Biochemist: The target is a protein from Aurantimonadaceae containing the N-terminal domain of the co-chaperone DjlA. The site is mostly helical, with a short loop.

Target sequence: MLRPPRVHSLPRVALKQGRQTMSDLGPREALVHLMVSMAAADGAISDHELRELQAILDTLPVFEGFDRGRLNGISERCSHILEQEDGLQTIIDNLMSALPQKLYETAYALAIEVAASDVHASQPELRFLEMLRDAFELDRLTAGAIEHSARVRYRRL

Starting binder: QSSREEQEKYFLYFAAHILRMKIQNGRITFEEAVEAVKRLLKENGIDDEELLDELLDILRAAQ

In silico complex, binder last:
């Protein structure tokens, strides 16, 4: 049965707090984990994808003041998580724990930007986007608007 | 004023971990990832053999 749209998503807060083993992952670290995870799911090497990731880190307000010297360590930790069974679910659980709920849409928009850097999203990317929508309980109109905005930015003449 | 080379170095480590995971997920070969790293270094004007070796070590962890 398809999950109905929701006006708000309070149960995600309880799930977030249920992960008592999670350390002090900051919001920006969690967003880096999201970007690594989304990019890793893509089946192709794309210079566009790597340049888009750099542009995100350089320009988006959520990364203002972020200590870039920490990127190697954060990315390495993300890689170790992704190597484990259920690594993607762990990334999502950490994201929900680290981000205030008001930034869930921001996280989804970042994931979409990474996926849209290719012509077509791969099946693993679509699967991860589905997992994110479900976990964040994004309203269908909101998710569709985010997806549409990215689609129009990447149109070709 | 920040160092441009330092900022580009930080991004290269980030990119190498992404490429490592693509190797591990079977999306690309190790050789394809090595060429991508070399292309990134060339595009950023970085001629640093120590950095190249470090980036390749990250990729090798997927083998």
């Amino acid at each position: 049965m398809l999950r109905p749209p929701r006006v708000h998503s309070l149960p995600r807060v309880a799930l977030k707090q249920g992960r008592q083993t999670m350390s002090d992952l900051g919001p920006r670290e969690a967003l880096v984990h999201l970007m690594v995870s989304m990019a890793a799911a893509d089946g192709a090497i794309s210079d566009h994808e790597l340049r888009e990731l750099q542009a995100i880190l350089d320009t988006l307000p959520v990364f203002e003041g972020f200590d870039r010297g920490r990127l190697n360590g954060i990315s390495e930790r993300c890689s170790h998580i992704l190597e484990q069974e259920d690594g993607l679910q762990t990334i999502i659980d950490n994201l929900m724990s680290a981000l205030p709920q008001k930034l869930y849409e921001t996280a989804y928009a970042l994931a979409i930007e990474v996926a849209a850097s290719d012509v077509h999203a791969s099946q693993p990317e679509l699967r991860f986007l589905e997992m994110l929508r479900d976990a964040f309980e994004l309203d269908r109109l909101t998710a569709g608007a985010i997806e549409h905005s990215a689609r129009v930015r990447y149109r070709r003449l | 004023q920040s160092s441009r080379e330092e900022q580009e170095k930080y991004f290269l480590y980030f990119a190498a971990h992404i490429l490592r995971m693509k190797i591990q997920n079977g999306r690309i070969t190790f050789e394809e990832a090595v060429e991508a790293v070399k292309r990134l270094l060339k595009e950023n004007g970085i001629d640093d053999e120590e950095l190249l070796d470090e980036l390749l070590d990250i990729l090798r962890a997927a083998q």

Structural biologist: The structures and the direction of every binding change are computed, with no measurement to confirm them. Each step is compared with the current lead, initially the starting binder. Substitutions are always in the binder, and the residues they touch are the target's.

Biochemist: Loop residue Ile28 rests on target Ile45, which Ala33 in helix 2 grazes. Do isoleucine 28 to methionine and alanine 33 to arginine push affinity up or down?

Structural biologist: Sharply down, by prediction. No reliable pose emerges, so crowding around Ile45 is only a guess.

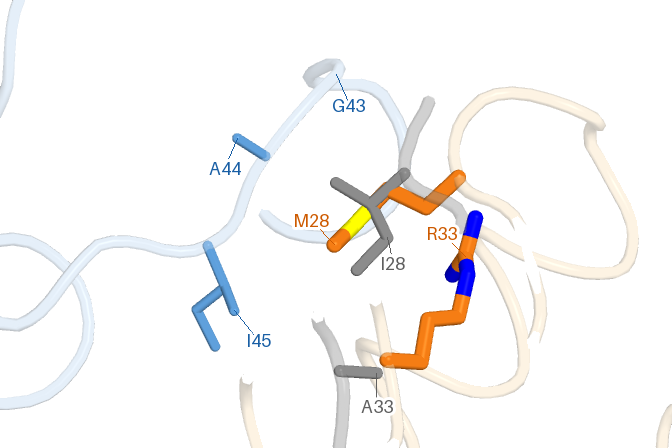
Isoleucine 28 to methionine and alanine 33 to arginine near target Gly43, Ala44 and Ile45, with old side chains gray, new ones orange and target residues blue. Dashes in these pictures mark polar contacts in a single prediction; the text goes by what most predictions agree on, which may be fewer bonds.

Biochemist: Ile18 in helix 1 contacts Val36 and Ala39; loop residue Arg27 contacts Gly43 and Pro124. Should I expect isoleucine 18 to methionine with arginine 27 to proline to boost binding?

Structural biologist: No, expect a steep decline, with no dependable pose. Methionine may fit poorly, or proline may distort the loop.

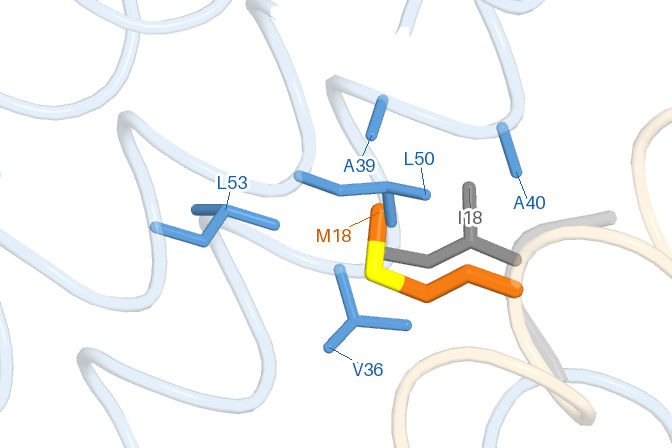
Isoleucine 18 to methionine near target Val36, Ala39 and Ala40.

Biochemist: In helix 2, Glu32 brushes Ile45 and Ala36 lies against it. After glutamate 32 to proline and alanine 36 to lysine, is binding more or less avid?

Structural biologist: Far less avid, the prediction says, and the pose is uncertain. Proline could disturb the helix, and lysine brings charge to a nonpolar contact.

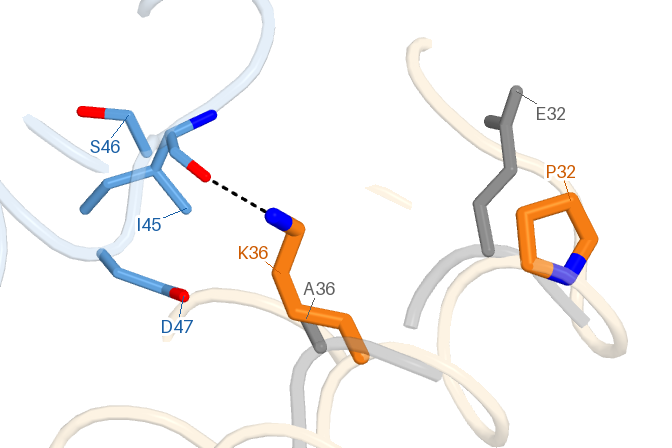
Alanine 36 to lysine and glutamate 32 to proline near target Ile45, Ser46 and Asp47.

Biochemist: What about glutamate 32 to proline with alanine 33 to tyrosine, both at the edge of Ile45: up or down?

Structural biologist: Far down in the prediction, again without a trustworthy pose. The shared proline is a suspect, but is never tested alone.

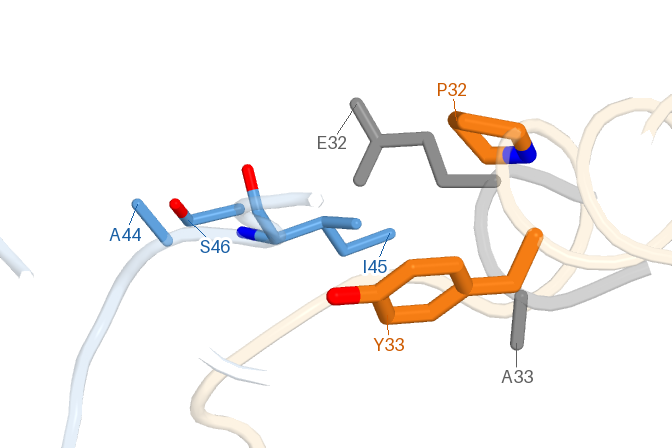
Alanine 33 to tyrosine and glutamate 32 to proline, overlaid on the lead's pose near target Ala44, Ile45 and Ser46.

Biochemist: His17 in helix 1 hydrogen-bonds to Asn72 and contacts Ser75 and Glu76; Glu32 skims Ile45. Should histidine 17 to valine with glutamate 32 to tryptophan boost binding?

Structural biologist: No, a decline is predicted. Tryptophan settles against Ile45, but valine cannot make the Asn72 bond, which may contribute. Binder Arg20 also switches its salt bridge from Glu83 to Glu76.

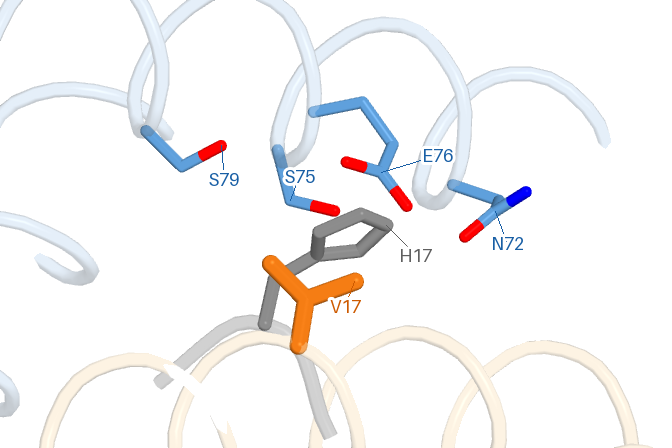
Histidine 17 to valine near target Asn72, Ser75 and Glu76.

Biochemist: In helix 1, Tyr13 leans on Asn72 and Gln24 on Glu83. After tyrosine 13 to glycine and glutamine 24 to arginine, is binding more or less avid?

Structural biologist: More avid, by prediction, so this becomes the current lead. Glycine hardly reaches Asn72, while arginine keeps the Glu83 contact. Positive charge beside that acid may help, though either substitution could be responsible.

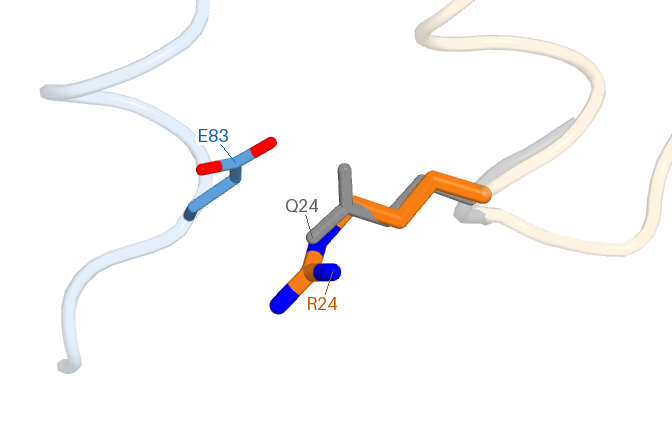
Glutamine 24 to arginine beside target Glu83.

Biochemist: Phe14 in helix 1 sits among Val32, Met35, Val36, Leu53, Leu57 and Leu71. Glu43 in helix 2 pairs with Arg51, near the like-charged Asp47. Do phenylalanine 14 to tryptophan and glutamate 43 to histidine push affinity up or down?

Structural biologist: Computed affinity falls a long way. Tryptophan keeps those neighbors and hydrogen-bonds to Ser75, while histidine reduces the Arg51 salt bridge to a hydrogen bond. The larger ring may strain the pocket, but the contacts hardly explain so large a drop.

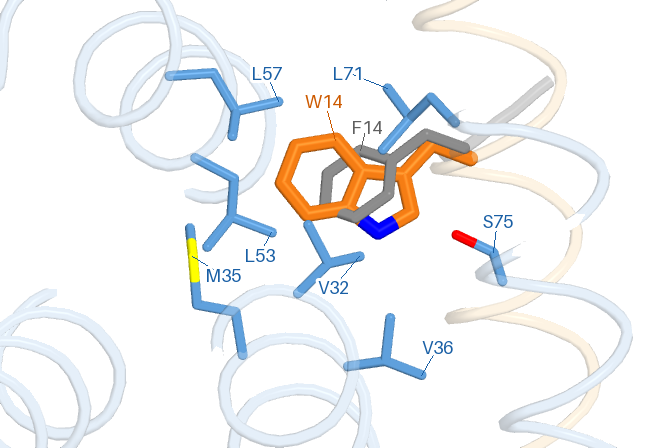
Phenylalanine 14 to tryptophan among target Val32, Met35, Val36, Leu53, Leu57, Leu71 and Ser75.

Biochemist: Met21 in helix 1 touches Ala40, Ser79, Leu82 and Glu83; Arg27 touches Gly43 and Pro124. Should I expect a boost from methionine 21 to serine with arginine 27 to tryptophan?

Structural biologist: No, expect a severe decline and no credible pose. Serine is probably too small and polar for that patch, and tryptophan may not suit the loop.

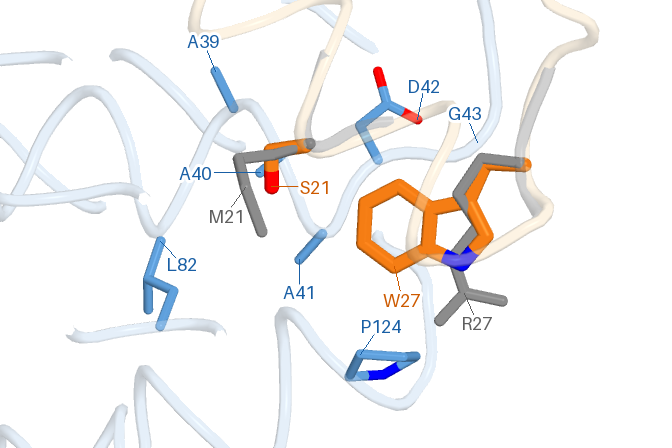
Arginine 27 to tryptophan and methionine 21 to serine, overlaid on the lead's pose near target Ala40, Gly43, Leu82 and Pro124.

Biochemist: Phe11 in helix 1 covers Leu50, Leu53, Gln54 and Leu57, and Glu43 pairs with Arg51. After phenylalanine 11 to glutamine and glutamate 43 to glutamine, is binding more or less avid?

Structural biologist: Less avid, as modelled. Gln11 hydrogen-bonds to Gln54 but leaves the leucines, and Gln43 loses the salt bridge. One polar bond probably cannot repay those losses.

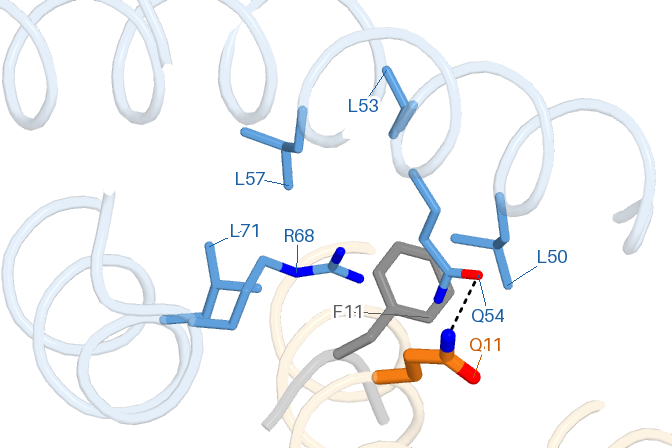
Phenylalanine 11 to glutamine near target Leu50, Leu53, Gln54 and Leu57.

Biochemist: Gln7 in helix 1 grazes Arg68, and His17 bonds to Asn72. Which way do glutamine 7 to threonine and histidine 17 to valine move affinity?

Structural biologist: Down, by prediction. Threonine makes no lasting contact. Valine again loses Asn72, and binder Arg20 again trades Glu83 for Glu76, which casts suspicion on the valine.

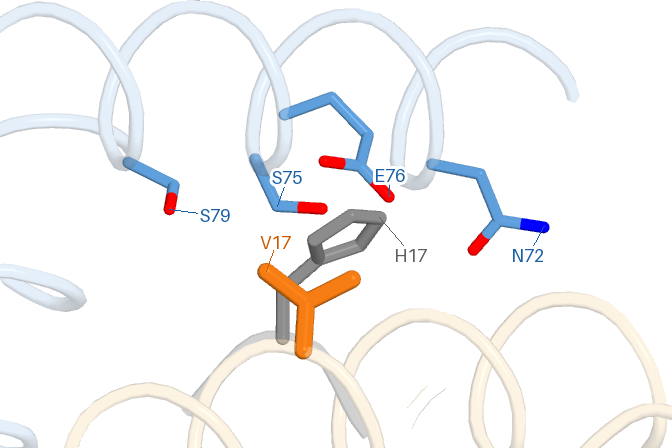
Histidine 17 to valine beside target Asn72, Ser75, Glu76 and Ser79.

Biochemist: Returning to Met21 by Leu82 and Arg27 by Gly43, should methionine 21 to asparagine with arginine 27 to histidine boost binding?

Structural biologist: No, a large decline is predicted, with no convincing pose. As before, a polar residue at 21 accompanies a ring at 27, so their effects cannot be separated.

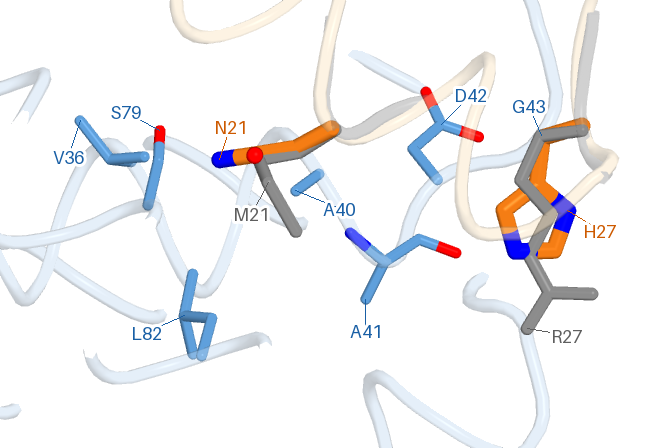
Arginine 27 to histidine and methionine 21 to asparagine, overlaid on the lead's pose near target Ala40, Gly43 and Leu82.

Biochemist: Lys22 in helix 1 bonds to the backbone of Ala39, Asp42 and Ala44 and pairs with Glu49; His17 holds Asn72. After histidine 17 to leucine and lysine 22 to alanine, is binding more or less avid?

Structural biologist: Much less avid in the prediction, which finds no secure pose. Neither new side chain can hydrogen-bond, so polar anchoring is presumably lost.

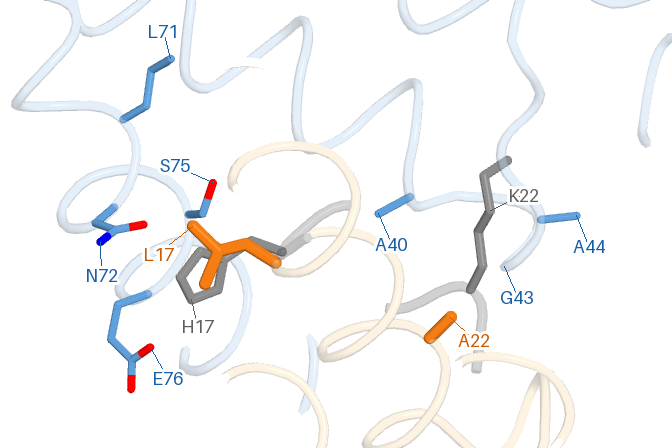
Lysine 22 to alanine and histidine 17 to leucine near target Ala40, Ala44, Asn72 and Ser75.

Biochemist: Met21 spans Ala40, Ser79, Leu82 and Glu83, and Arg24 meets Glu83. Do methionine 21 to leucine and arginine 24 to histidine push affinity up or down?

Structural biologist: Neither direction, the prediction suggests, so the current lead stays. Leucine keeps all but Glu83, which histidine still touches. Leucine seems an adequate nonpolar replacement.

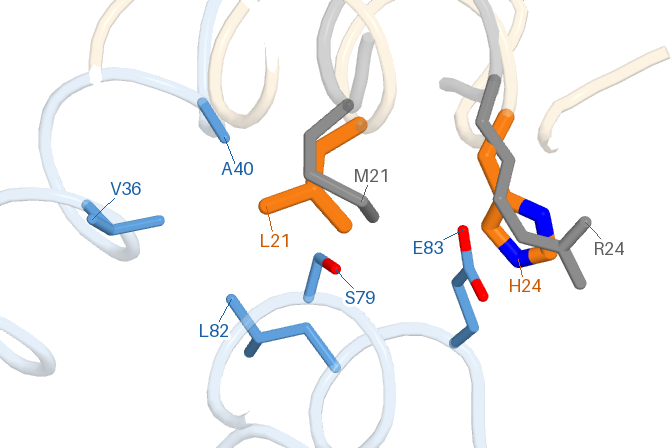
Methionine 21 to leucine and arginine 24 to histidine near target Ala40, Ser79, Leu82 and Glu83.

Biochemist: Tyr10 in helix 1 lies on Arg68 and Gly69, and Met21 on the Leu82 patch. Should I expect tyrosine 10 to aspartate with methionine 21 to leucine to boost binding?

Structural biologist: Yes, a boost is predicted, and both enter the current lead. Aspartate keeps tyrosine's partners, and leucine sits as in the previous step. Negative charge near Arg68 might help, though no salt bridge appears.

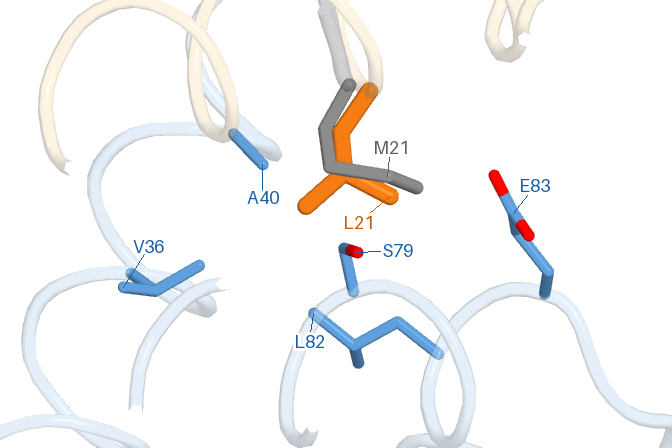
Methionine 21 to leucine near target Ala40, Ser79 and Leu82.

Biochemist: Phe14 fills its nonpolar pocket, now also touching Ser75, and His17 bonds to Asn72. After phenylalanine 14 to tyrosine and histidine 17 to asparagine, is binding more or less avid?

Structural biologist: Far less avid, by prediction. Asparagine bonds to both Asn72 and Ser75, but tyrosine loses Val32 and Met35, and binder Phe11 slips off Leu53 and Leu57. The pocket may tolerate a hydroxyl poorly.

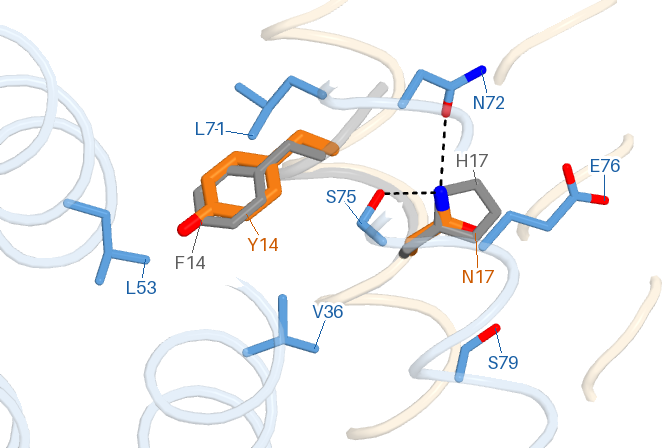
Phenylalanine 14 to tyrosine and histidine 17 to asparagine near target Val36, Leu53, Asn72 and Ser75.

Biochemist: With Phe14 in that pocket and Arg27 on Gly43 and Pro124, do phenylalanine 14 to methionine and arginine 27 to lysine move affinity up or down?

Structural biologist: Neither way, as computed, so neither is kept. Methionine touches only Met35, Val36 and Ser75, and lysine only Gly43. Preserving nonpolar character at 14 and flexible positive charge at 27 may suffice.

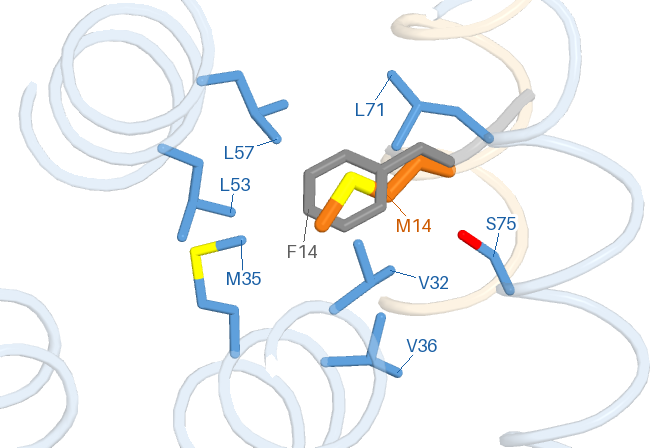
Phenylalanine 14 to methionine near target Met35, Val36 and Ser75.

Biochemist: Arg20 in helix 1 pairs with Glu83, and Leu40 in helix 2 contacts Leu50. Should arginine 20 to alanine with leucine 40 to valine boost binding?

Structural biologist: No, expect no change, and the current lead stands. Alanine loses touch with the target, and valine only skims Asp47 and Leu50, so both original contacts look dispensable.

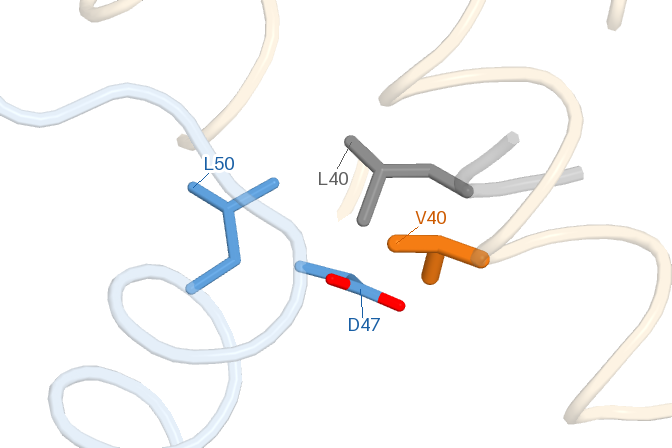
Leucine 40 to valine near target Asp47 and Leu50.

Biochemist: Asp10 touches Arg68 and Gly69, and Leu19 in helix 1 touches Ile45. After aspartate 10 to threonine and leucine 19 to phenylalanine, is binding more or less avid?

Structural biologist: Apparently neither; predicted binding is unchanged, and so is the current lead. Threonine makes only glancing contacts, while phenylalanine adds Leu50. Either the effects cancel or aspartate's charge matters little.

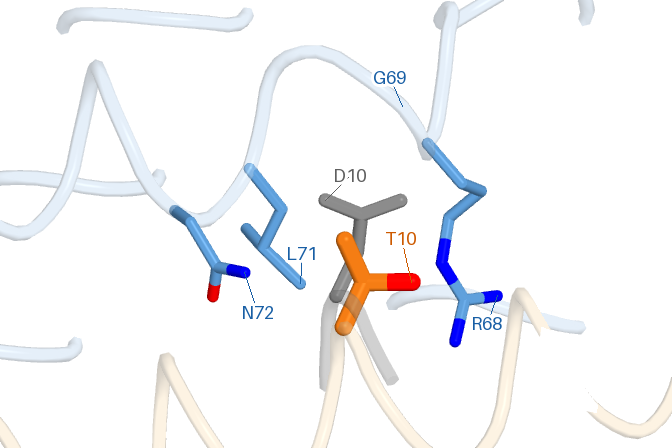
Aspartate 10 to threonine near target Arg68, Gly69, Leu71 and Asn72.

Biochemist: In helix 1, Gln7 now rests on Arg68, and Leu12 has no lasting target contact. Do glutamine 7 to arginine and leucine 12 to alanine push affinity up or down?

Structural biologist: Up, by prediction, and both are kept. Arg7 lies against Arg68 and gains a backbone hydrogen bond with it, which may outweigh their like charges. Ala12 stays clear of the target but could act indirectly.

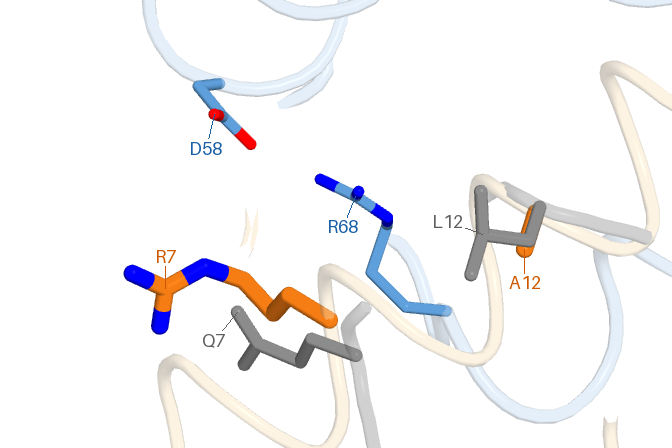
Glutamine 7 to arginine and leucine 12 to alanine, with target Asp58 and Arg68.

Biochemist: Which design is best overall?

Structural biologist: That one, carrying Arg7, Asp10, Ala12, Gly13, Leu21 and Arg24. It is predicted to bind far better than the start, with a confidently modelled interface in which Arg24 forms a salt bridge with Glu83.

Final binder: QSSREEREKDFAGFAAHILRLKIRNGRITFEEAVEAVKRLLKENGIDDEELLDELLDILRAAQ

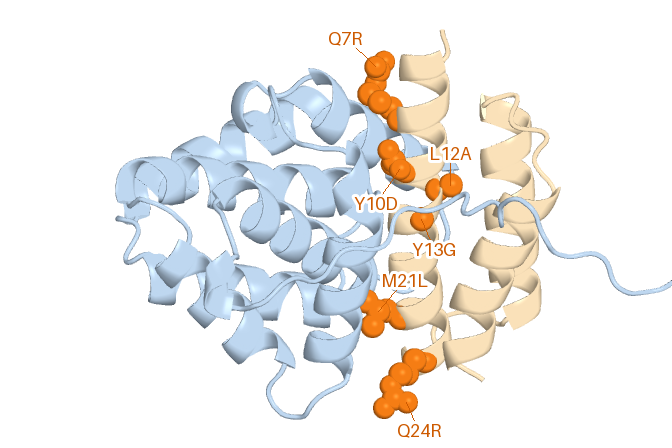
The whole final complex, with the target pale blue, the binder pale orange and side chains that differ from the start as orange spheres.

Biochemist: So what does this target want from a binder?

Structural biologist: The predictions favor a nonpolar face on helix 1: Phe11 over the target's leucines, phenylalanine or methionine at 14, Ile18 against Val36, and leucine or methionine at 21. Around it they favor His17 by Asn72, Lys22 by the target's loop and Glu49, arginine or lysine at 27, and Glu43 by Arg51. At the ends of that face, arginines at 7 and 24 accompany gains, as does dropping the tyrosines at 10 and 13.

They disfavor tryptophan or tyrosine at 14, polar residues at 11 or 21, rings at 27, proline at 32 and bulk at 33 or 36. Since the substitutions all come in pairs, each single-position preference remains an inference.